# Editing a minibinder against a Kingella DUF1311 protein

The binder covers a mostly helical surface on a DUF1311 domain-containing protein from Kingella. Aspartates and glutamines line one helix of this surface, with an asparagine-bearing loop and several aromatic side chains nearby.

Target sequence: MKKRATIALVFALIAGSAQANTPAAESEYDPRDYPKMTQCFNAAEQANNGILADFDAQDCYQDEISRQEKRMNAALAKLNARKPAQKAQLKREQARWLNKRKADSDKEFEGPATNGYGVMLKMTADRADALEKRLAR

Starting binder, 93 residues: MSLFKPEPKELTISEVEKYLEAYIEKATNPELKKDLENLLIQARRLKKTGFDKKVTDDDASLKGTGKILTDEEKKERRAKAIIKELRELAEKL

Structure prediction before any mutation:
Amino acid sequence: MKKRATIALVFALIAGSAQANTPAAESEYDPRDYPKMTQCFNAAEQANNGILADFDAQDCYQDEISRQEKRMNAALAKLNARKPAQKAQLKREQARWLNKRKADSDKEFEGPATNGYGVMLKMTADRADALEKRLAR
Amino acid sequence: MSLFKPEPKELTISEVEKYLEAYIEKATNPELKKDLENLLIQARRLKKTGFDKKVTDDDASLKGTGKILTDEEKKERRAKAIIKELRELAEKL
């Protein structure tokens, strides 16, 4: 006699205390989401007499966007290898997504550059997450 | 009147550093002096990376573009921004 055990694999991404806002210099940025970028900001500020220069912040954003693009591109490569019949459609989906990222970020680049990079970062991280979830199916 | 020789259109970071040192010595406004000293810190940081090419502060390279820059392109952009700020602060002397 065998009992059916339902084991739900629960992974919990523990979000930090998102609602305990410290006043941040960057309103479009939550430091709990990007610990390496937060470290980049802190190191640049310390190296610049306690002042986070705008170009240091831009470089930190670009480094994190590059990390998220690597995640995204790795997921794309795995999807192309495992599901080669979908490769042409996935290429079209990715091209549409790139065009949307450009359109959305260009709008924000009319203001402070960190707002444009913030949009790029969020959209790229979200795309990498979506592709990784698609890959896990 | 040679006190205010215009900066060349193209500068290296080494030349920027020399202008900043001279302007800090001349500045009497404490806020201007602090801004010049902070810019000198940025120039010295960039020079320490080995970047000392002649660059100009053209507007096309200072705009955010959404392009992910190489390390050399980041240094060039930073150099151009430092030169632009040098010229802006010099007008306040």

Binder Arg45, on helix 2, and Lys74, Arg77 and Arg78, on helix 3, form salt bridges with the target's aspartates, while the loop before helix 3 crosses target Gln62 and Ile65. All structures and binding outcomes here are computed, and none is measured. Edited residues always belong to the binder, and each design is built from, and compared with, the best design so far.

## Design 1: Ile41→Leu, Ile68→Lys, Lys74→Phe

Ile41, on helix 2, grazes target Ala47, Asn48 and Asn49. Loop residue Ile68 rests against target Gln62 and Ile65, and Lys74 pairs with target Asp63. Together, the edits are predicted to impair binding. No reliable complex emerges. Lost packing or lost charge could be responsible, but the edits cannot be judged separately.

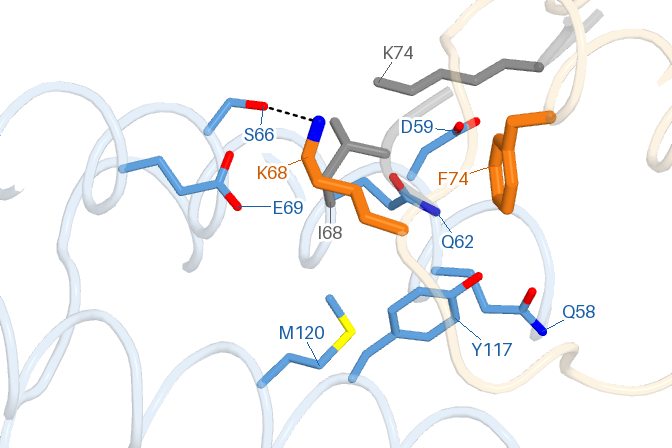
Ile68→Lys and Lys74→Phe near target Asp59, Gln62 and Ser66, with old side chains gray, new ones orange and target residues blue. The close-ups each come from a single predicted structure, whose polar contacts are dashed; the text counts only contacts that most of the models share.

## Design 2: Thr65→Ala

Thr65, in the loop, only brushes target Phe109. Alanine leaves predicted binding about the same. It makes no persistent contact, suggesting that the threonine's hydroxyl contributes little. The starting design stays.

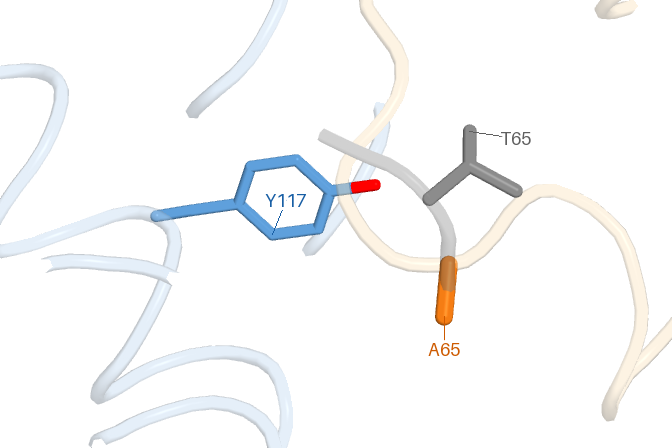
Thr65→Ala beside target Tyr117.

## Design 3: Lys67→Val, Ile68→Phe, Leu69→Ile

In the loop, Lys67 skims target Gln62 and Tyr117, Ile68 lies against Gln62 and Ile65, and Leu69 hydrogen-bonds to Gln62 through its backbone. The variant is predicted to bind more weakly. Its placement is uncertain; the reshaped side chains may fit this stretch poorly.

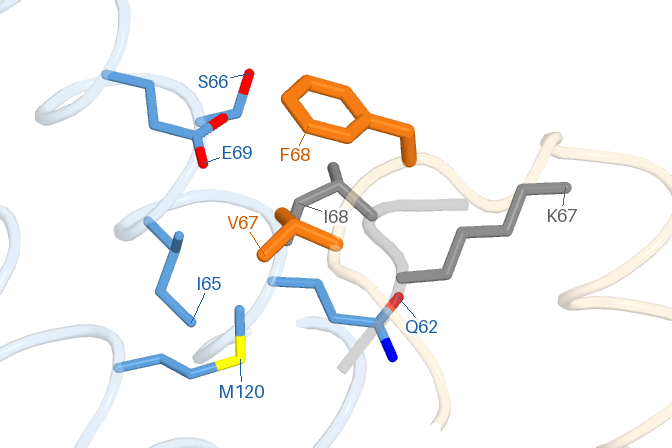
Ile68→Phe and Lys67→Val near target Gln62, Ile65 and Met120.

## Design 4: Lys74→Arg

Lys74 lies along target Asp59 and Gln62 and forms a salt bridge with Asp63. Arginine is expected to help and is carried forward. It keeps the same partners, while binder Ile41 settles against target Asn49. Arginine's broad guanidinium group may engage the acidic surface better than lysine's amine.

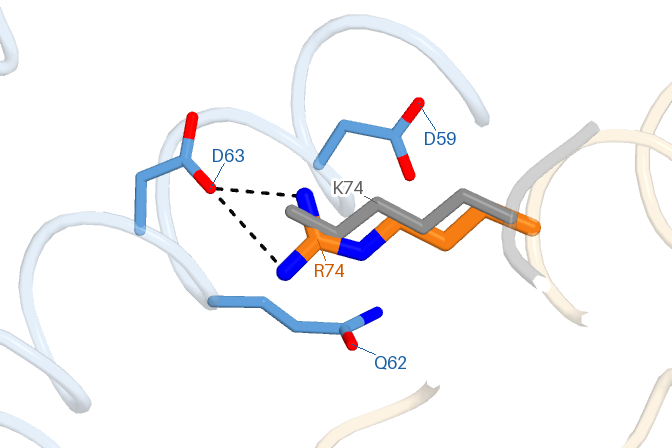
Lys74→Arg with target Asp59, Gln62 and Asp63.

## Design 5: Arg78→Pro

Arg78, on helix 3, leans on target Phe55 and pairs with Asp56 and Asp59. Proline is expected to hurt. It still touches Phe55, but the salt bridges disappear, as does the hydrogen bond from binder Arg77 to target Tyr117. Lost charge is a likely cause, and proline may also strain the helix.

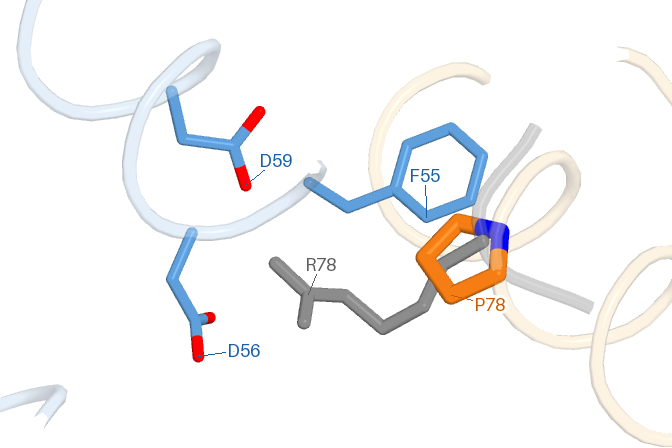
Arg78→Pro facing target Phe55, Asp56 and Asp59.

## Design 6: Gln42→Leu

Gln42, on helix 2, sits against target Phe55. Predicted binding is essentially unchanged with leucine, so glutamine stays. Leucine reaches target Asn48 and Ala53 as well as Phe55, and the contacts do not explain why this wider reach brings no gain.

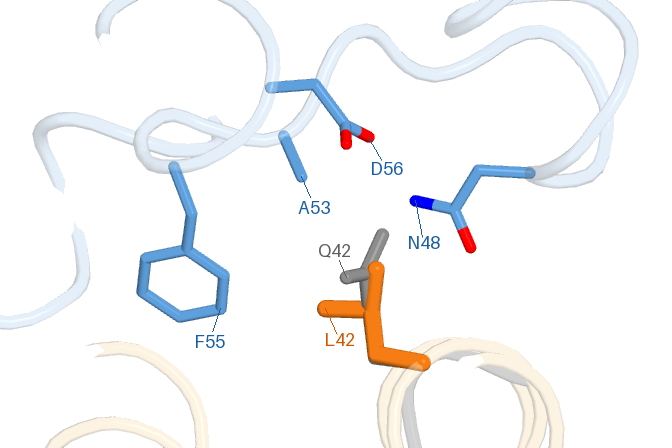
Gln42→Leu near target Asn48, Ala53 and Phe55, with the old binder laid onto the new pose.

## Design 7: Arg45→Lys

Arg45 touches target Ala47 and forms a salt bridge with Asp56. The lysine variant is predicted to bind more weakly. Lysine holds no steady contact. Binder Ile41 and Gln42 also lose their packing, and binder Arg77 trades its bond to target Tyr117 for contact with Phe55. Charge alone seems insufficient without arginine's reach and shape.

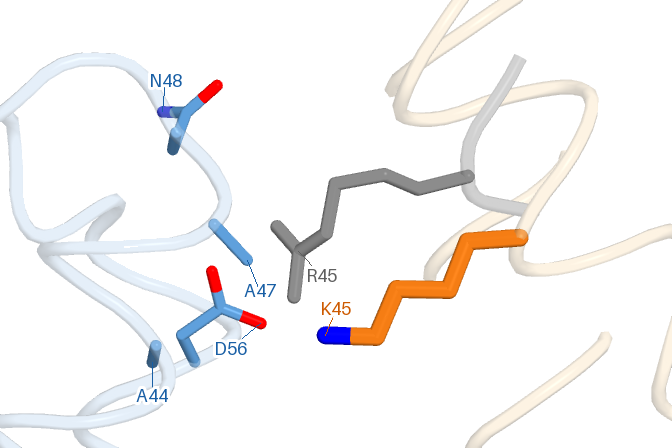
Arg45→Lys beside target Ala47 and Asp56.

## Design 8: Leu69→Phe

Leu69 holds target Gln62 through a backbone hydrogen bond. Phenylalanine is predicted to improve binding, giving a new best design so far.

That bond persists, and the changes lie elsewhere. The backbone of binder Lys67 now bonds to target Tyr117, and binder Arg74 adds a salt bridge to target Asp59. Binder Arg77 meets target Phe55 but gives up its bonds to Gln58 and Tyr117, while binder Gln42 leaves Phe55. The ring may act indirectly, by repositioning the loop.

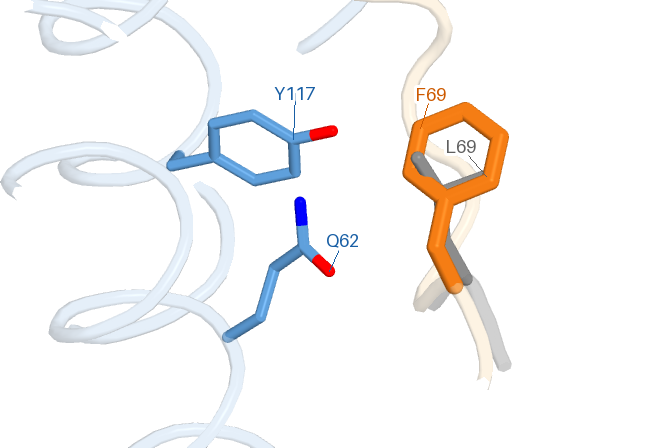
Leu69→Phe with target Gln62 and Tyr117.

## Design 9: Lys67→Gln

Lys67 uses its backbone to bond with target Tyr117. Glutamine is expected to make little difference and is not adopted here. The bond survives, probably because it does not depend on the lysine side chain.

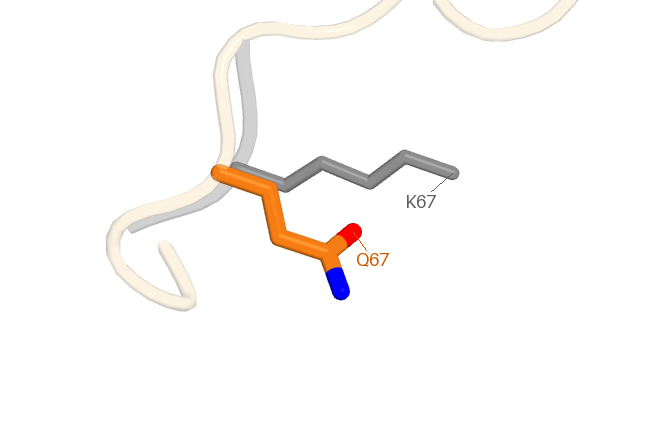
Lys67→Gln, with no target residue close enough to draw.

## Design 10: Arg78→Tyr

Arg78 bridges target Asp56 and Asp59 while touching Phe55. This edit is predicted to impair binding. Tyrosine lies against Phe55 and Asp59, hydrogen-bonding to Asp59 and to the backbone of Phe55. These neutral interactions apparently cannot replace salt bridges on such an acidic patch.

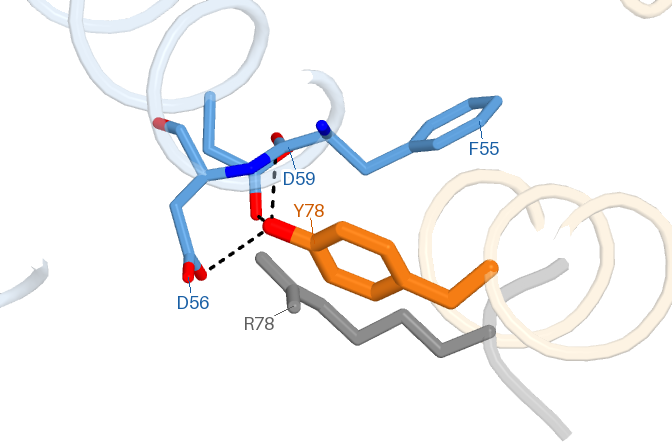
Arg78→Tyr facing target Phe55, Asp56 and Asp59.

## Design 11: Arg74→Pro

Arg74 pairs with target Asp59 and Asp63 and hydrogen-bonds to Gln62. With proline, the design is predicted to bind far more weakly. No dependable bound arrangement is found. Proline offers neither charge nor a hydrogen-bond donor, so it probably dismantles this network.

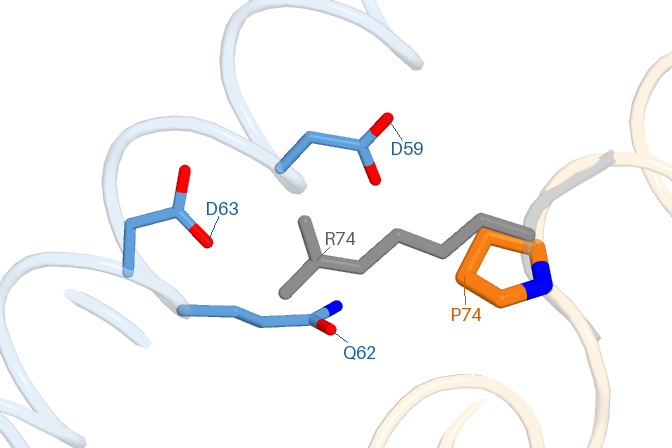
Arg74→Pro laid onto the earlier design's pose, near target Asp59, Gln62 and Asp63.

## Design 12: Ile41→Leu, Gly64→Ala, Lys67→Gln

Ile41 lightly touches target Ala47, Asn48 and Asn49. In the loop, Gly64 skims target Gln58, Phe109, Ala113 and Tyr117, and the Lys67 backbone bonds to Tyr117. The combination is predicted to bind more tightly, and all three edits are carried forward.

Leu41 nestles against target Asn48 and Asn49, Ala64 meets target Phe109 and Tyr117, and Gln67 retains the backbone bond. Since Lys67→Gln alone changes little, the added packing is a plausible explanation, though neither Leu41 nor Ala64 is tested alone.

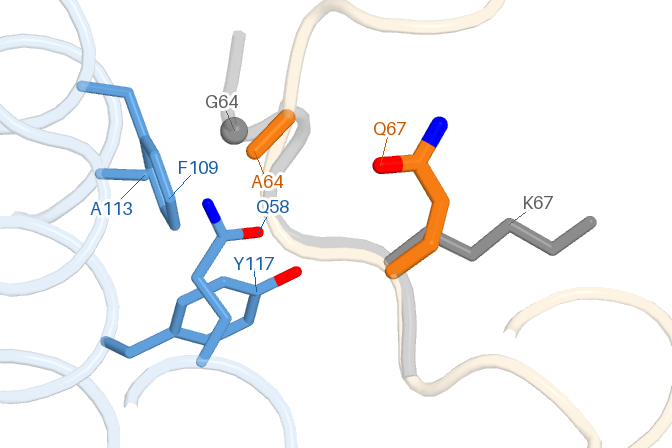
Gly64→Ala and Lys67→Gln with target Gln58, Phe109, Ala113 and Tyr117.

## Design 13: Arg45→Gln

Arg45 rests on target Ala47 and pairs with Asp56. The edit is expected to hurt. Glutamine hydrogen-bonds to the backbone of Ala47 but forms no salt bridge. As with lysine, losing the link to Asp56 is the likely cost.

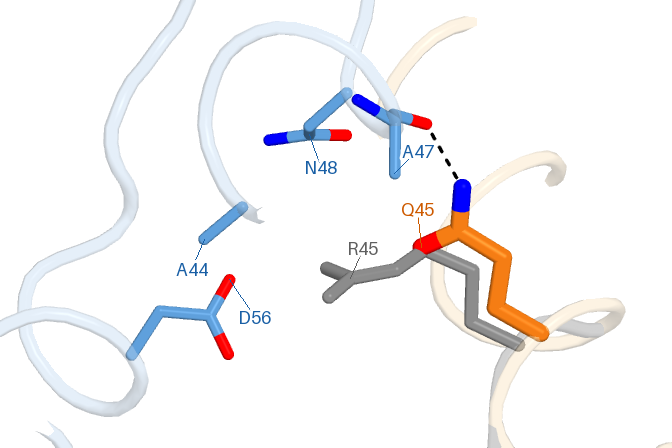
Arg45→Gln beside target Ala47 and Asp56.

## Design 14: Ile68→Leu, Phe69→Ile, Arg74→Tyr

All three original residues contact target Gln62; Ile68 also meets target Ile65, and Arg74 pairs with target Asp59 and Asp63. The edits are predicted to impair binding severely. The binder cannot be placed reliably. Removing arginine's charge may matter, but so may the loop edits.

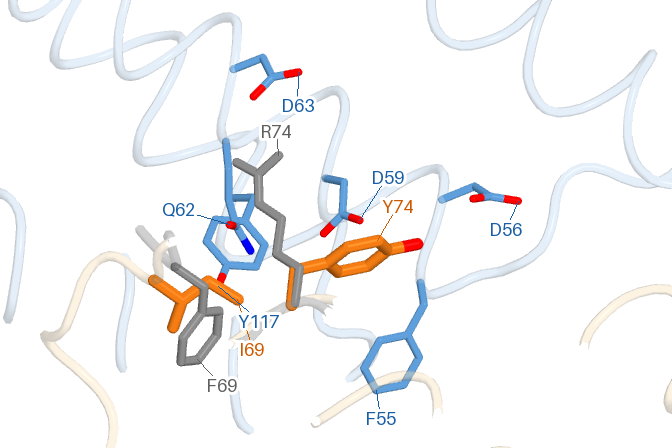
Arg74→Tyr and Phe69→Ile laid onto the earlier design's pose, near target Asp59, Gln62 and Asp63.

## Design 15: Lys63→Arg, Ile68→Tyr, Arg78→Asp

Loop residue Lys63 grazes target Phe109, Ile68 covers target Gln62 and Ile65, and Arg78 bridges target Asp56 and Asp59. Much weaker binding is predicted. No convincing complex forms. Aspartate at position 78 would plausibly repel the target's acids, although its effect is not isolated.

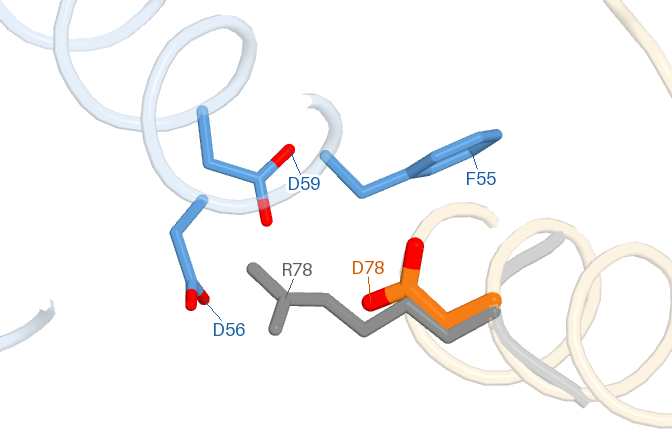
Arg78→Asp laid onto the earlier design's pose, facing target Phe55, Asp56 and Asp59.

## Design 16: Gly66→Met

Gly66, in the loop, makes only glancing contact with target Phe109, Tyr117 and Met120. Methionine is expected to hurt greatly.

It reaches target Lys102, Phe109 and Met120, and binder Ala64 shifts from target Tyr117 to Ala113. New hydrogen bonds join the binder's Thr65 backbone to target Tyr117, and binder Arg78 to the target's Phe55 backbone. These contacts do not explain the loss; perhaps the loop needs glycine's small size or backbone freedom.

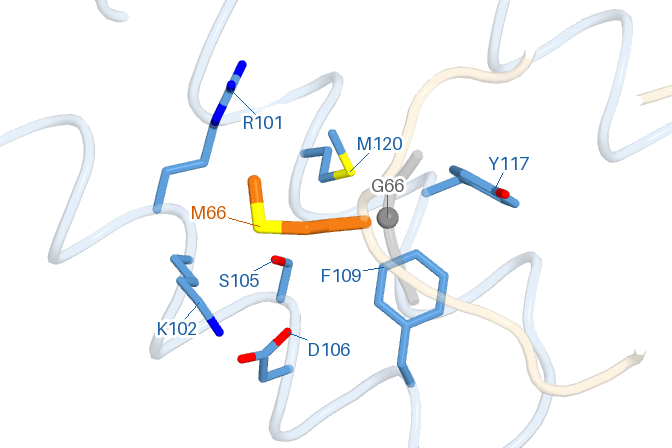
Gly66→Met among target Lys102, Phe109, Tyr117 and Met120.

## Design 17: Arg74→Asn

Arg74 spans target Asp59, Gln62 and Asp63. The asparagine variant is predicted to bind far more weakly. Only the hydrogen bond to Gln62 remains, suggesting that a short, neutral side chain cannot substitute for a long, charged one.

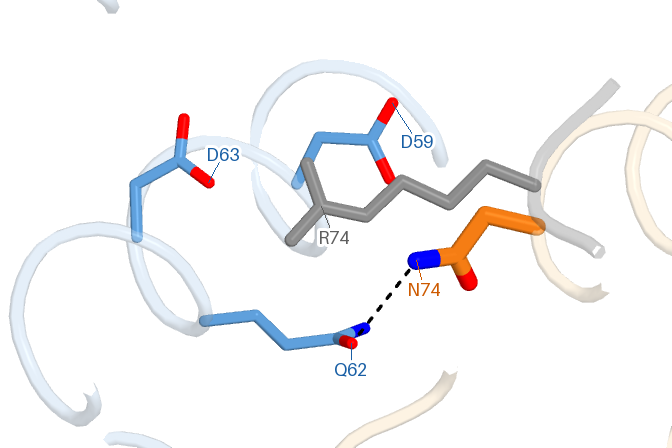
Arg74→Asn with target Asp59, Gln62 and Asp63.

## Design 18: Thr56→Ser

Thr56 sits in a binder loop without lasting target contact. Serine has no clear effect on predicted binding and is not kept. It makes no steady contact either, so the missing methyl group probably matters little.

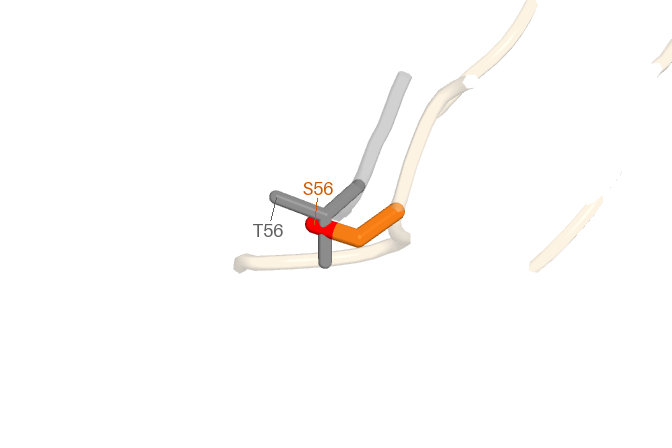
Thr56→Ser, with no target residue near enough to show.

## Design 19: Asn38→Gln, Arg45→His, Arg78→Thr

Asn38, on helix 2, brushes target Asn49 and Ile51. Both arginines pair with target Asp56, and Arg78 also with target Asp59. These edits are predicted to impair binding greatly. The bound position is unresolved. Losing the arginines is a likely cause, given the single edits at those positions, but Gln38 may contribute.

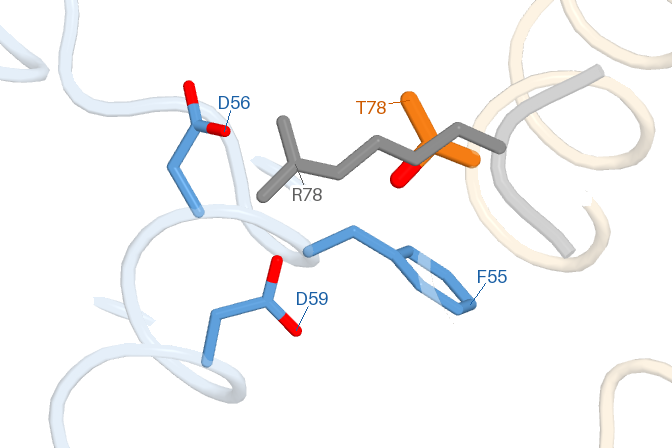
Arg78→Thr laid onto the earlier design's pose, near target Phe55, Asp56 and Asp59.

## The final design

Design 12 is the best overall and is predicted to bind far more tightly than the start. It carries Ile41→Leu, Gly64→Ala, Lys67→Gln, Leu69→Phe and Lys74→Arg, and its interface is modelled with confidence.

Final sequence: MSLFKPEPKELTISEVEKYLEAYIEKATNPELKKDLENLLLQARRLKKTGFDKKVTDDDASLKATGQIFTDEERKERRAKAIIKELRELAEKL

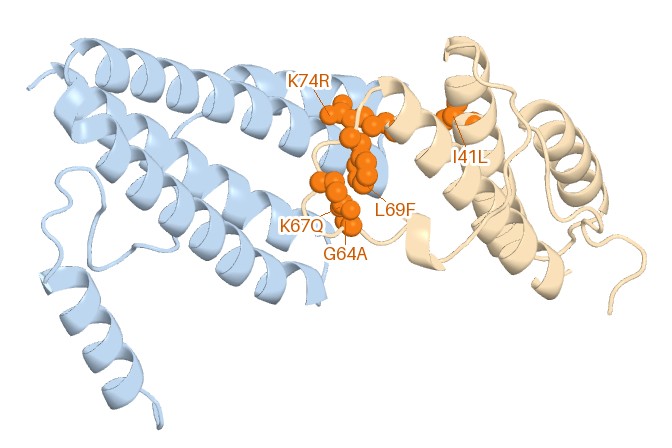
The final complex, with the target pale blue, the binder pale orange and side chains that differ from the start as orange spheres.

## What this target wants from a binder

The predictions favor arginines facing the target's acidic helix: binder Arg45 opposite target Asp56, Arg78 opposite Asp56 and Asp59, and Arg74 across Asp59, Gln62 and Asp63. Binder Arg77 and Ala81 cover target Phe55, though neither is tested by an edit.

Around this charged center, the predictions favor phenylalanine at binder position 69 and, as a combination, Leu41 against the target's asparagines with a small Ala64 against its aromatic rings. The loop backbone bonds to target Tyr117 and Gln62, with either lysine or glutamine acceptable at binder position 67. Binder Ile68 seems worth keeping for its packing, although it is only ever changed alongside other residues.

The predictions disfavor neutral replacements for the arginines at 45, 74 and 78, even lysine at 45, proline at 74 or 78, and methionine in place of binder Gly66. Extra contacts alone are no assurance of tighter predicted binding.